# Designing a minibinder for a beta-ketoacyl synthase-like domain

The target is a beta-ketoacyl synthase-like N-terminal domain-containing protein from Methylococcaceae.

Target sequence: MLVPNHSTLDFVIQTWSVWPPTGLNDGQDLGGIQDKLLAFVPTNLKRRLSPLAKTVFCAVSQCGNNNGGIPVVFSSTHGELARSLDMIKAIETGEDISPTAFSLSVHNAIAGLFSIAYGNTAEVTVLAPGEDGMASAFLEALGMLQEGIPEVLMVFYDEPLPDFYPAEPFQLSTNSSCAVALKISKDQDGMAIQFRRGEECGYDGEQPVQLPLFIQFLSDSSMQLEIKTPRQSWHWQRLKSASTL

Starting binder sequence: SKEALKKIVLSDFYIQLYTARSILPANPDFKVTPEELEKKLLKAVKKAYPDLLGDMSDEEILERAKEYVGIFEFDDNNDFFFFNFVFVSRFRLR

Here is the predicted structure of the unmutated complex.
Amino acid sequence: MLVPNHSTLDFVIQTWSVWPPTGLNDGQDLGGIQDKLLAFVPTNLKRRLSPLAKTVFCAVSQCGNNNGGIPVVFSSTHGELARSLDMIKAIETGEDISPTAFSLSVHNAIAGLFSIAYGNTAEVTVLAPGEDGMASAFLEALGMLQEGIPEVLMVFYDEPLPDFYPAEPFQLSTNSSCAVALKISKDQDGMAIQFRRGEECGYDGEQPVQLPLFIQFLSDSSMQLEIKTPRQSWHWQRLKSASTL
Amino acid sequence: SKEALKKIVLSDFYIQLYTARSILPANPDFKVTPEELEKKLLKAVKKAYPDLLGDMSDEEILERAKEYVGIFEFDDNNDFFFFNFVFVSRFRLR
């Protein structure tokens, strides 16, 4: 993959969603809402969805129509790590692992179940980002737009690490599963964003708080987001002043 | 196709192996060696997908899986990633 000579890439977020919703003070029945959002999923497939997978599906289902052939970029630091850990612990105790348990514990599991449930036959890209974090997924998705793909679905998701892991360097700063879905394009109506690579910097280790920072950026109409990584800073800049909004 | 499915399965297997090997140093009470873990994971994936993998040796599985995933092998230089990510996989359903 080549990063163009351009230091900036412009795009539009047509729609976005987060699950679970932020800022809940109203006594919403999230369990009931989740049940409605997942009602389209056949029962035998729904049984295979982890809590994290259900969180992803809820975010995606609120992010426009995603049935059929939209290319998707999934990004998760740890994927289904809780299921992976359960499998590894079972191996330690000498238990056999069923084909189903193996296939549901892999990092690609949520993306695979998504493709089946939504009937999506377009290309799926799944990342476990390194030091650049969320920026890696944007480079992939924006590359697709530059090649002429008219729109791309991006899905970011993670959950708290199991207690088995030490806090450093693996800890995520979240108390529960969350997912963000973004439908992006170059030309359609929506939130216009300029994405750019910043200067190299020496931030030590992975930045575990990227997803909450990005959700805040989407939610509170901030004009700029900067995320620093061990390699460099990354910038998202709103291009359009909302003079009345 | 069977080759596309094999690529997905081998990619998933190698990501699991890499994840497991990264976990072991994190918990000193975990009593399985990296070699034992690799052997058990190879056994599990072959048991899960006998029609796809049953005629492959363990060495063939590991080599093909490495090629599909793009995980950087760390040596004395431990400070480089090939594409700014630990791994990537790409697939389509047919």
């Amino acid at each position: 993959m080549l990063v163009p000579n351009h230091s900036t890439l412009d795009f539009v977020i047509q729609t976005w969603s987060v699950w679970p919703p932020t800022g809940l003070n109203d006594g919403q029945d999230l369990g009931g809402i989740q049940d409605k959002l997942l009602a389209f999923v056949p029962t035998n497939l729904k049984r295979r969805l982890s809590p994290l997978a259900k969180t992803v599906f809820c975010a995606v289902s609120q992010c426009g129509n995603n049935n059929g052939g939209i290319p998707v970029v999934f990004s998760s630091t740890h994927g289904e790590l809780a299921r992976s850990l359960d499998m590894i612990k079972a191996i330690e105790t000498g238990e056999d692992i069923s084909p189903t348990a193996f296939s549901l514990s892999v990092h690609n599991a949520i993306a695979g179940l998504f493709s089946i449930a939504y009937g999506n036959t377009a290309e799926v890209t799944v990342l476990a980002p390194g030091e650049d974090g969320m920026a890696s997924a944007f480079l992939e998705a924006l590359g697709m737009l530059q090649e002429g793909i008219p729109e791309v679905l991006m899905v970011f998701y993670d959950e708290p690490l199991p207690d088995f892991y030490p806090a450093e360097p693996f800890q995520l700063s979240t108390n529960s599963s969350c997912a963000v879905a973004l439908k992006i394009s170059k030309d359609q109506d929506g939130m216009a964003i300029q994405f750019r690579r910043g200067e190299e910097c020496g931030y030590d280790g992975e930045q575990p708080v990227q997803l909450p920072l990005f959700i805040q950026f989407l939610s509170d109409s901030s004009m700029q987001l900067e995320i620093k990584t061990p390699r460099q800073s990354w910038h998202w800049q709103r291009l359009k002043s909302a003079s009345t909004l | 196709s069977k080759e596309a499915l094999k690529k997905i399965v081998l990619s998933d297997f190698y990501i699991q192996l890499y994840t497991a090997r990264s976990i072991l140093p994190a918990n000193p009470d975990f009593k399985v060696t990296p070699e034992e873990l690799e052997k058990k994971l190879l056994k599990a994936v072959k048991k899960a997908y006998p029609d796809l993998l049953g005629d492959m040796s363990d060495e063939e599985i590991l080599e093909r899986a490495k090629e599909y995933v793009g995980i950087f092998e760390f040596d004395d230089n431990n400070d480089f990633f090939f594409f700014n990510f630990v791994f990537v996989s790409r697939f389509r359903l047919r």

Every structure and binding outcome here is a prediction from modelled complexes, not a measurement.

## The helices and loops

What happens when the binder takes F to R at position 13, in helix 1, and K to N at position 40, in helix 2?

Result: Predicted binding is weaker, so the starting design remains the parent sequence. F13 grazes target F102 and K40 rests on target I91, but the mutant has no reliable pose. Asparagine may be too short to cover I91, though either substitution could be responsible.

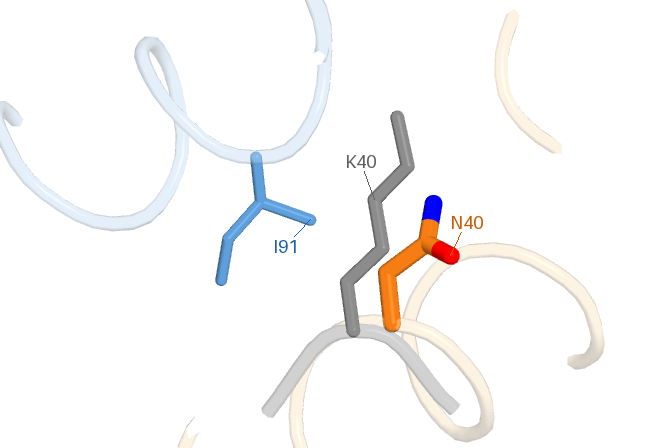
K to N at position 40 beside target I91, with the old side chain gray, the new one orange and target residues blue. The close-ups each come from a single predicted structure, whose polar contacts are dashed; the text counts only contacts that most of the models share.

What about two loop substitutions, K to Y at position 31 and F to H at position 85?

Result: The pair is predicted to destabilize the complex and is dropped. In the parent sequence, K31's backbone hydrogen-bonds to target E92 and F85 lies against target L127. The mutant's placement is uncertain, but the more polar histidine may suit that leucine less well.

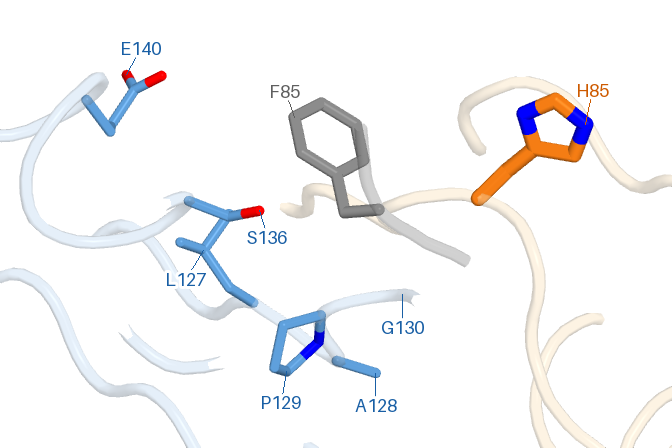
F to H at position 85, with target L127, S136 and E140.

How do F to N at position 81 and N to D at position 84, both in the loop before the strand, fare?

Result: The modelled interaction gets stronger, and this mutant becomes the parent sequence. Position 81 has no lasting target contact either way. D84 keeps the backbone bonds to target G130 and S136, adds hydrogen bonds to the backbone of target E131 and D132, and touches target R231. These gains may outweigh the nearby negative charge of D132, although N81 could also contribute.

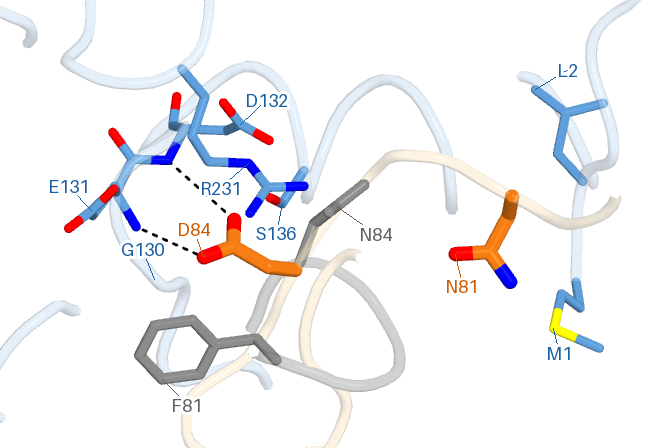
N to D at position 84 and F to N at position 81, with target G130, E131, D132 and R231.

What follows from A to P at position 20, F to Y at position 74 and F to I at position 85?

Result: The trio is predicted to impair binding and is set aside. Beforehand, A20 meets target I88, F85 meets target L127, S136 and E140, and F74 has no consistent partner. No dependable pose emerges. Proline inside helix 1 is one suspect, since it cannot donate a helical backbone hydrogen bond.

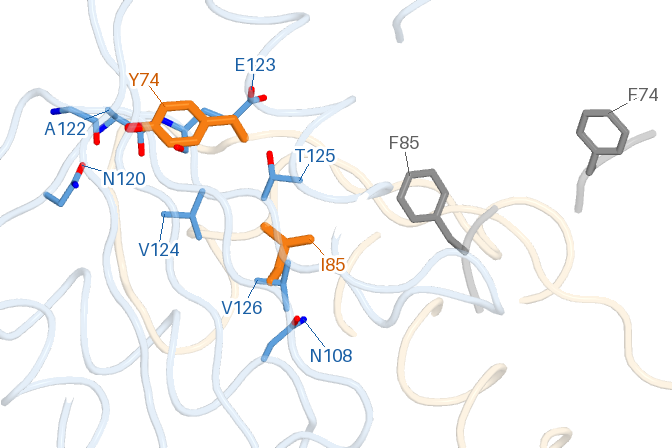
F to I at position 85 and F to Y at position 74, overlaid on the earlier pose, with target N108, V124 and V126.

What do K to E at position 47, in helix 2, and F to P at loop position 80 do?

Result: They are computed to be unfavorable, and the parent sequence stands. K47's salt bridge to target D96 disappears, and E47 only brushes target I97 and P99. Binder K40 picks up a bridge to D96 instead. With position 80 making no stable contact either way, the charge reversal is the likelier cause.

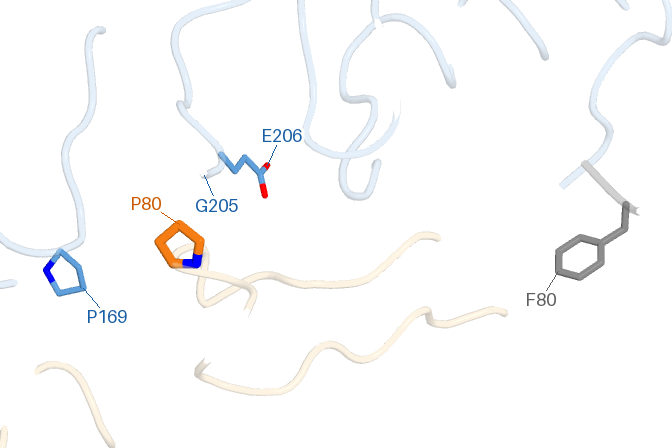
F to P at position 80, with the old binder overlaid on the new pose, and target P169, G205 and E206.

How does the complex respond to I to T at position 23, in helix 1, and V to F at position 88, in the strand?

Result: Predicted binding is about the same, and neither substitution is kept. T23 gives up isoleucine's packing on target L85 and I88 but adds a hydrogen bond to target Y165. F88 touches target L127, as valine does. The pose shifts, and gains and losses may simply cancel.

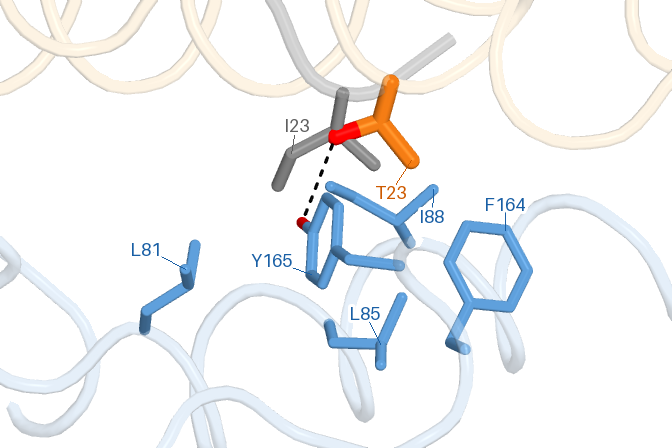
I to T at position 23, with target L85, I88, F164 and Y165.

What comes of Q to E at position 16, in helix 1, with F to L at position 30 and F to P at position 80?

Result: This combination is predicted to stabilize the complex and becomes the parent sequence. E16 keeps glutamine's hydrogen bond to target S84 and adds one to target S105, plausibly because a carboxylate accepts bonds well from serine hydroxyls. L30 trades packing on target E92 for glancing contacts, and P80 has no regular partner. No single substitution can take the credit.

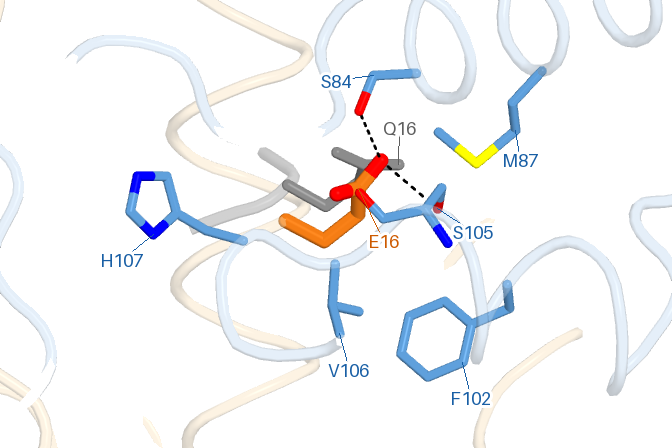
Q to E at position 16, with target S84, M87, F102 and S105.

## Helix 2 and its surroundings

What does L to K at position 37, in helix 2, do by itself?

Result: Predicted binding is much weaker, and the substitution is discarded. L37 only skims target I88 and I91, yet the mutant cannot be placed reliably. Lysine may bring charge into a hydrophobic spot or disturb the binder's own packing.

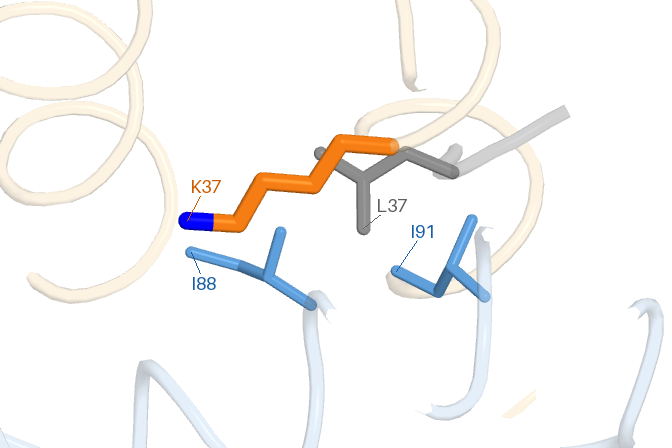
L to K at position 37, with target I88 and I91.

And E to D at position 36, next door?

Result: It is predicted to impair binding, so E36 stays. Glutamate lies against target I91, whereas aspartate, one methylene shorter, hardly reaches it. The charge is unchanged, which suggests that length matters, or perhaps glutamate's greater preference for helices.

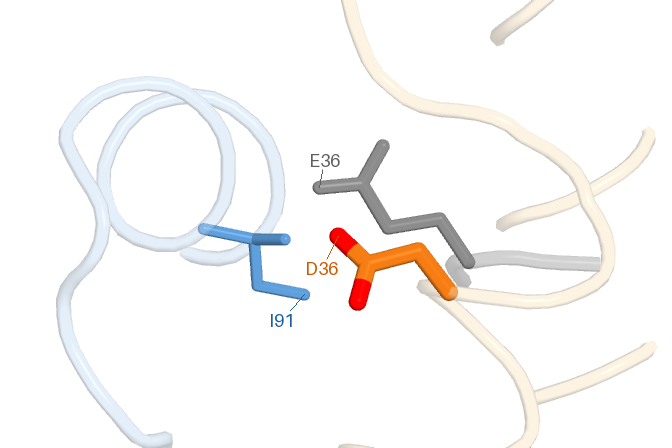
E to D at position 36, with target I91.

How about I to Y at position 23 together with F to L at strand position 87?

Result: The modelled interaction gets far weaker, and both are dropped. I23 nestles among target L81, S84, L85, I88 and F164. F87 covers target H107 and A128 and pairs with the A128 backbone. Without a trustworthy mutant pose, crowding by tyrosine and lost aromatic packing both remain possible causes.

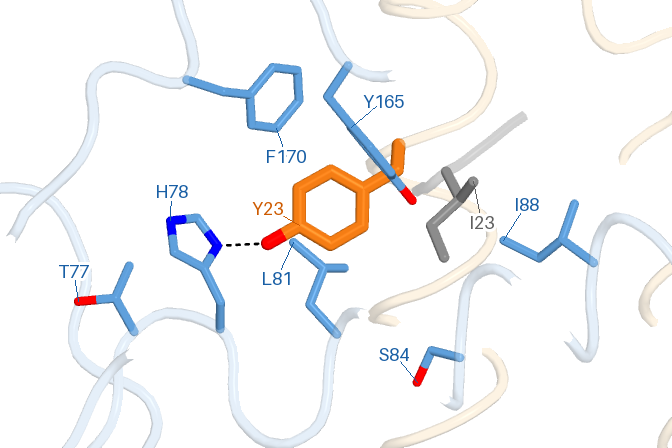
I to Y at position 23, with target L81, S84, I88 and Y165.

What happens with K to F at position 40 and D to Q at loop position 75?

Result: The pair is computed to be strongly unfavorable and is not kept. In this parent sequence, K40 both packs against target I91 and forms a salt bridge with target D96, while D75 has no persistent contact. The mutant's pose is unresolved, but phenylalanine cannot supply that bridge.

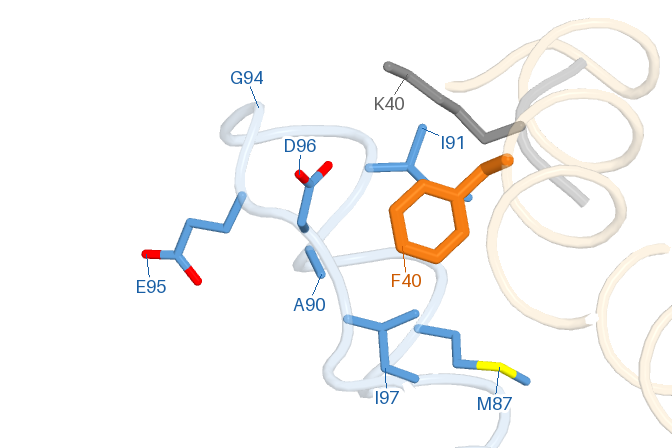
K to F at position 40, with target I91, D96 and I97.

What is the effect of A to R at position 44, in helix 2, plus F to Y at position 74?

Result: The mutant is predicted to destabilize the complex severely and is rejected. A44 sits against target I97, whereas R44 hydrogen-bonds to the backbone of target G94 and E95. Y74 loosens contact with target R231, and binder D12 loses its hydrogen bond to target N108. Arginine's bulk may unsettle the wider fit, though its effect is not isolated.

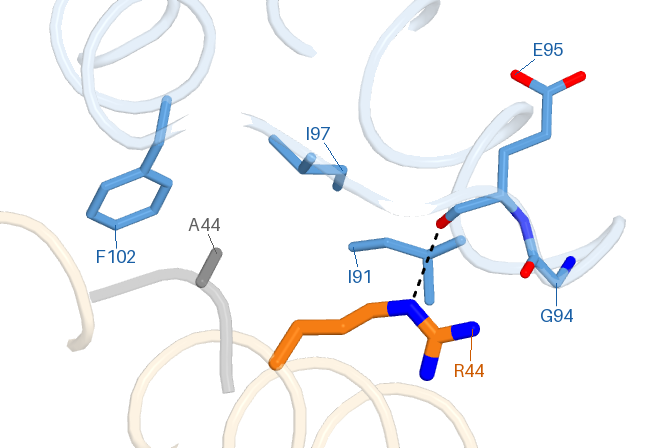
A to R at position 44, with target G94, E95 and I97.

What about K to Y at position 40 alone?

Result: Predicted binding is again much weaker, so lysine stays. No credible pose replaces the one in which K40 meets target I91 and D96. This mutant isolates the position and, with the asparagine and phenylalanine mutants, suggests a need for a long, flexible, positive side chain.

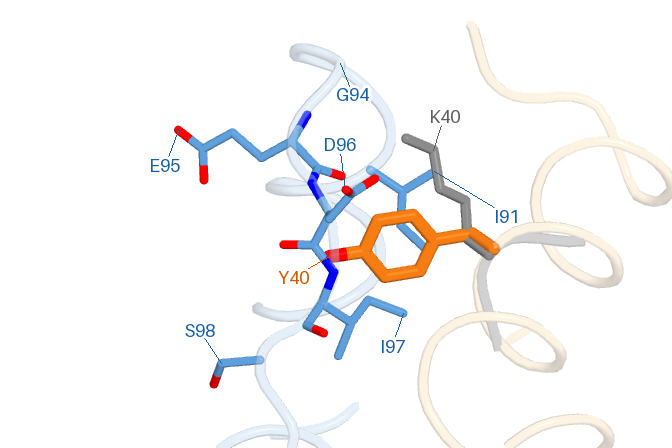
K to Y at position 40, overlaid on the earlier pose, with target I91, E95 and D96.

## The strand, loops and helical contacts

How do L to K at loop position 30 and R to Y at position 94, the C-terminus, fare?

Result: They are predicted to impair binding greatly, leaving the parent sequence unchanged. L30 lightly touches target L85, I88, K89 and E92, and R94 rests on target T121. The mutant has no clear pose. Lysine may sit poorly beside those hydrophobic residues and K89, but Y94 could share the blame.

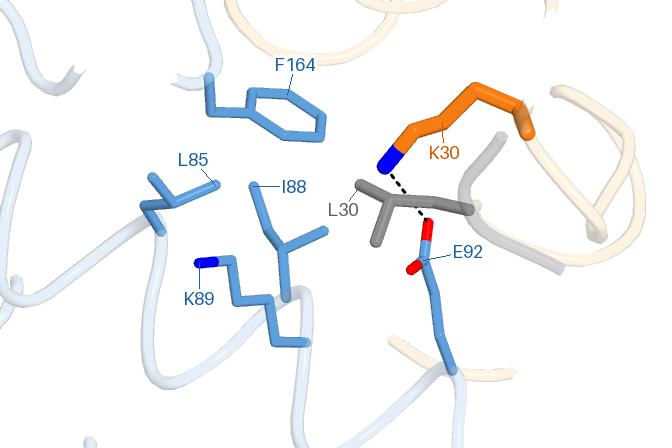
L to K at position 30, with target L85, I88, K89 and E92.

What follows from V to L at loop position 32 and F to I at strand position 91?

Result: The pair is computed to be favorable and enters the parent sequence. L32 keeps contact with target E92 but loses target I88 and I91. Binder I91 retains the backbone pairing with target V124 while shedding phenylalanine's packing on target A111, G112 and V124. Elsewhere, K40 gains a hydrogen bond to the target E92 backbone, and E16 loses its bond to target S105. These contacts do not readily explain the gain.

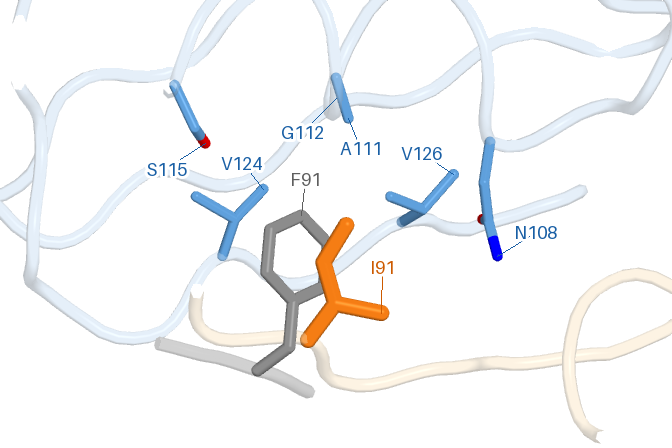
F to I at position 91, with target A111, G112 and V124.

What do A to V at position 44 and A to F at position 48, both in helix 2, bring?

Result: The modelled interaction gets weaker, and both alanines stay. F48 extends alanine's contact with target P99 to target I97, S98 and F102, but V44 loses I97. Binder K40, L41 and K47 also lose contacts, so the added bulk may push helix 2 out of place.

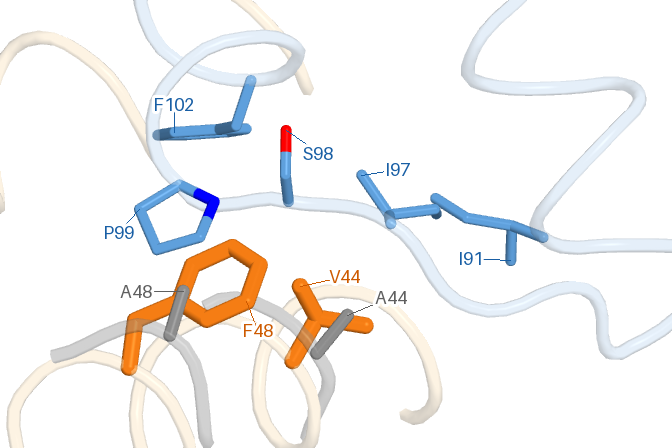
A to F at position 48 and A to V at position 44, with target I97, P99 and F102.

How does V to Y at position 9, in helix 1, turn out?

Result: It is predicted to destabilize the complex greatly and is discarded. V9 grazes target F102, while Y9 finds no lasting partner. Binder D12, K40 and L41 lose contacts even as E16 gains some, suggesting that the ring disturbs how the helices sit.

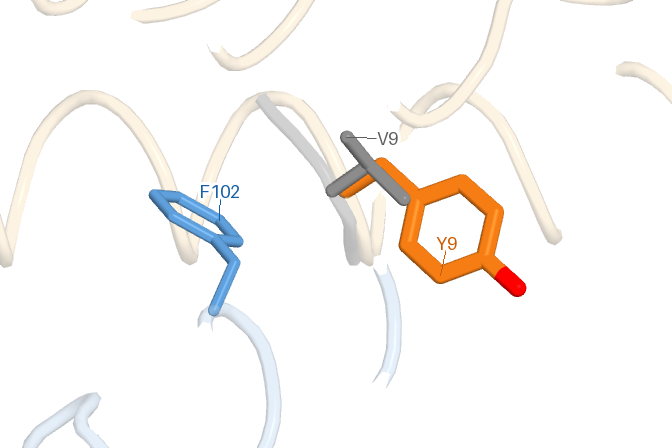
V to Y at position 9, with target F102.

And V to Y at position 86, just before the strand?

Result: This substitution is predicted to improve binding and is kept. V86 packs on target A128 and bonds to its backbone, whereas Y86 lies against target P129 and G130. Neighboring F87 gains packing on target V126 and L127. Aromatic rings pack well against proline and glycine, which may account for the benefit.

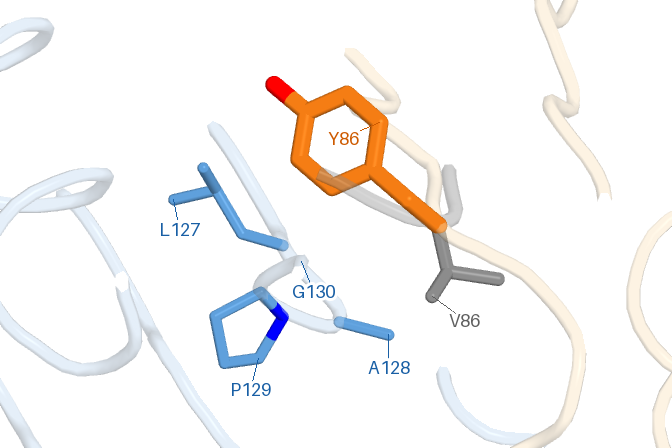
V to Y at position 86, with target A128, P129 and G130.

## What this target wants from a binder

That mutant is the best design overall, with far stronger predicted binding than the start and a confidently modelled interface. It carries E16, L30, L32, P80, N81, D84, Y86 and I91.

Final binder sequence: SKEALKKIVLSDFYIELYTARSILPANPDLKLTPEELEKKLLKAVKKAYPDLLGDMSDEEILERAKEYVGIFEFDDNNDPNFFDFYFVSRIRLR

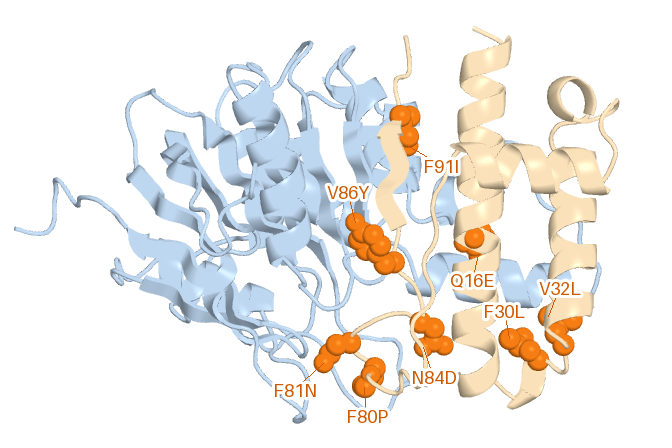
The whole final complex, with the target pale blue, the binder pale orange and side chains that differ from the start as orange spheres.

The predictions favor a binder strand that pairs through positions 87, 89 and 91 with the backbone of target A128, V126 and V124. Around it, they favor tyrosine at 86 against target P129, hydrophobic side chains at 87, 88, 91 and 93, and R90 bridging to target E140.

On helix 1, the favored design offers hydrogen-bond acceptors, D12 and E16, to target N108 and S84, and packs A20 and I23 against target I88. On helix 2, it uses the long side chains of K40 and L41 against target I91, K47 opposite target D96, and small residues at 44 and 48.

The predictions argue against tyrosine at 9 or 40, lysine at 37 and shortening E36. Less certainly, since these come with other substitutions, they disfavor proline at 20, tyrosine at 23, lysine at 30, negative charge at 47, extra bulk at 44 or 48, and replacing F85.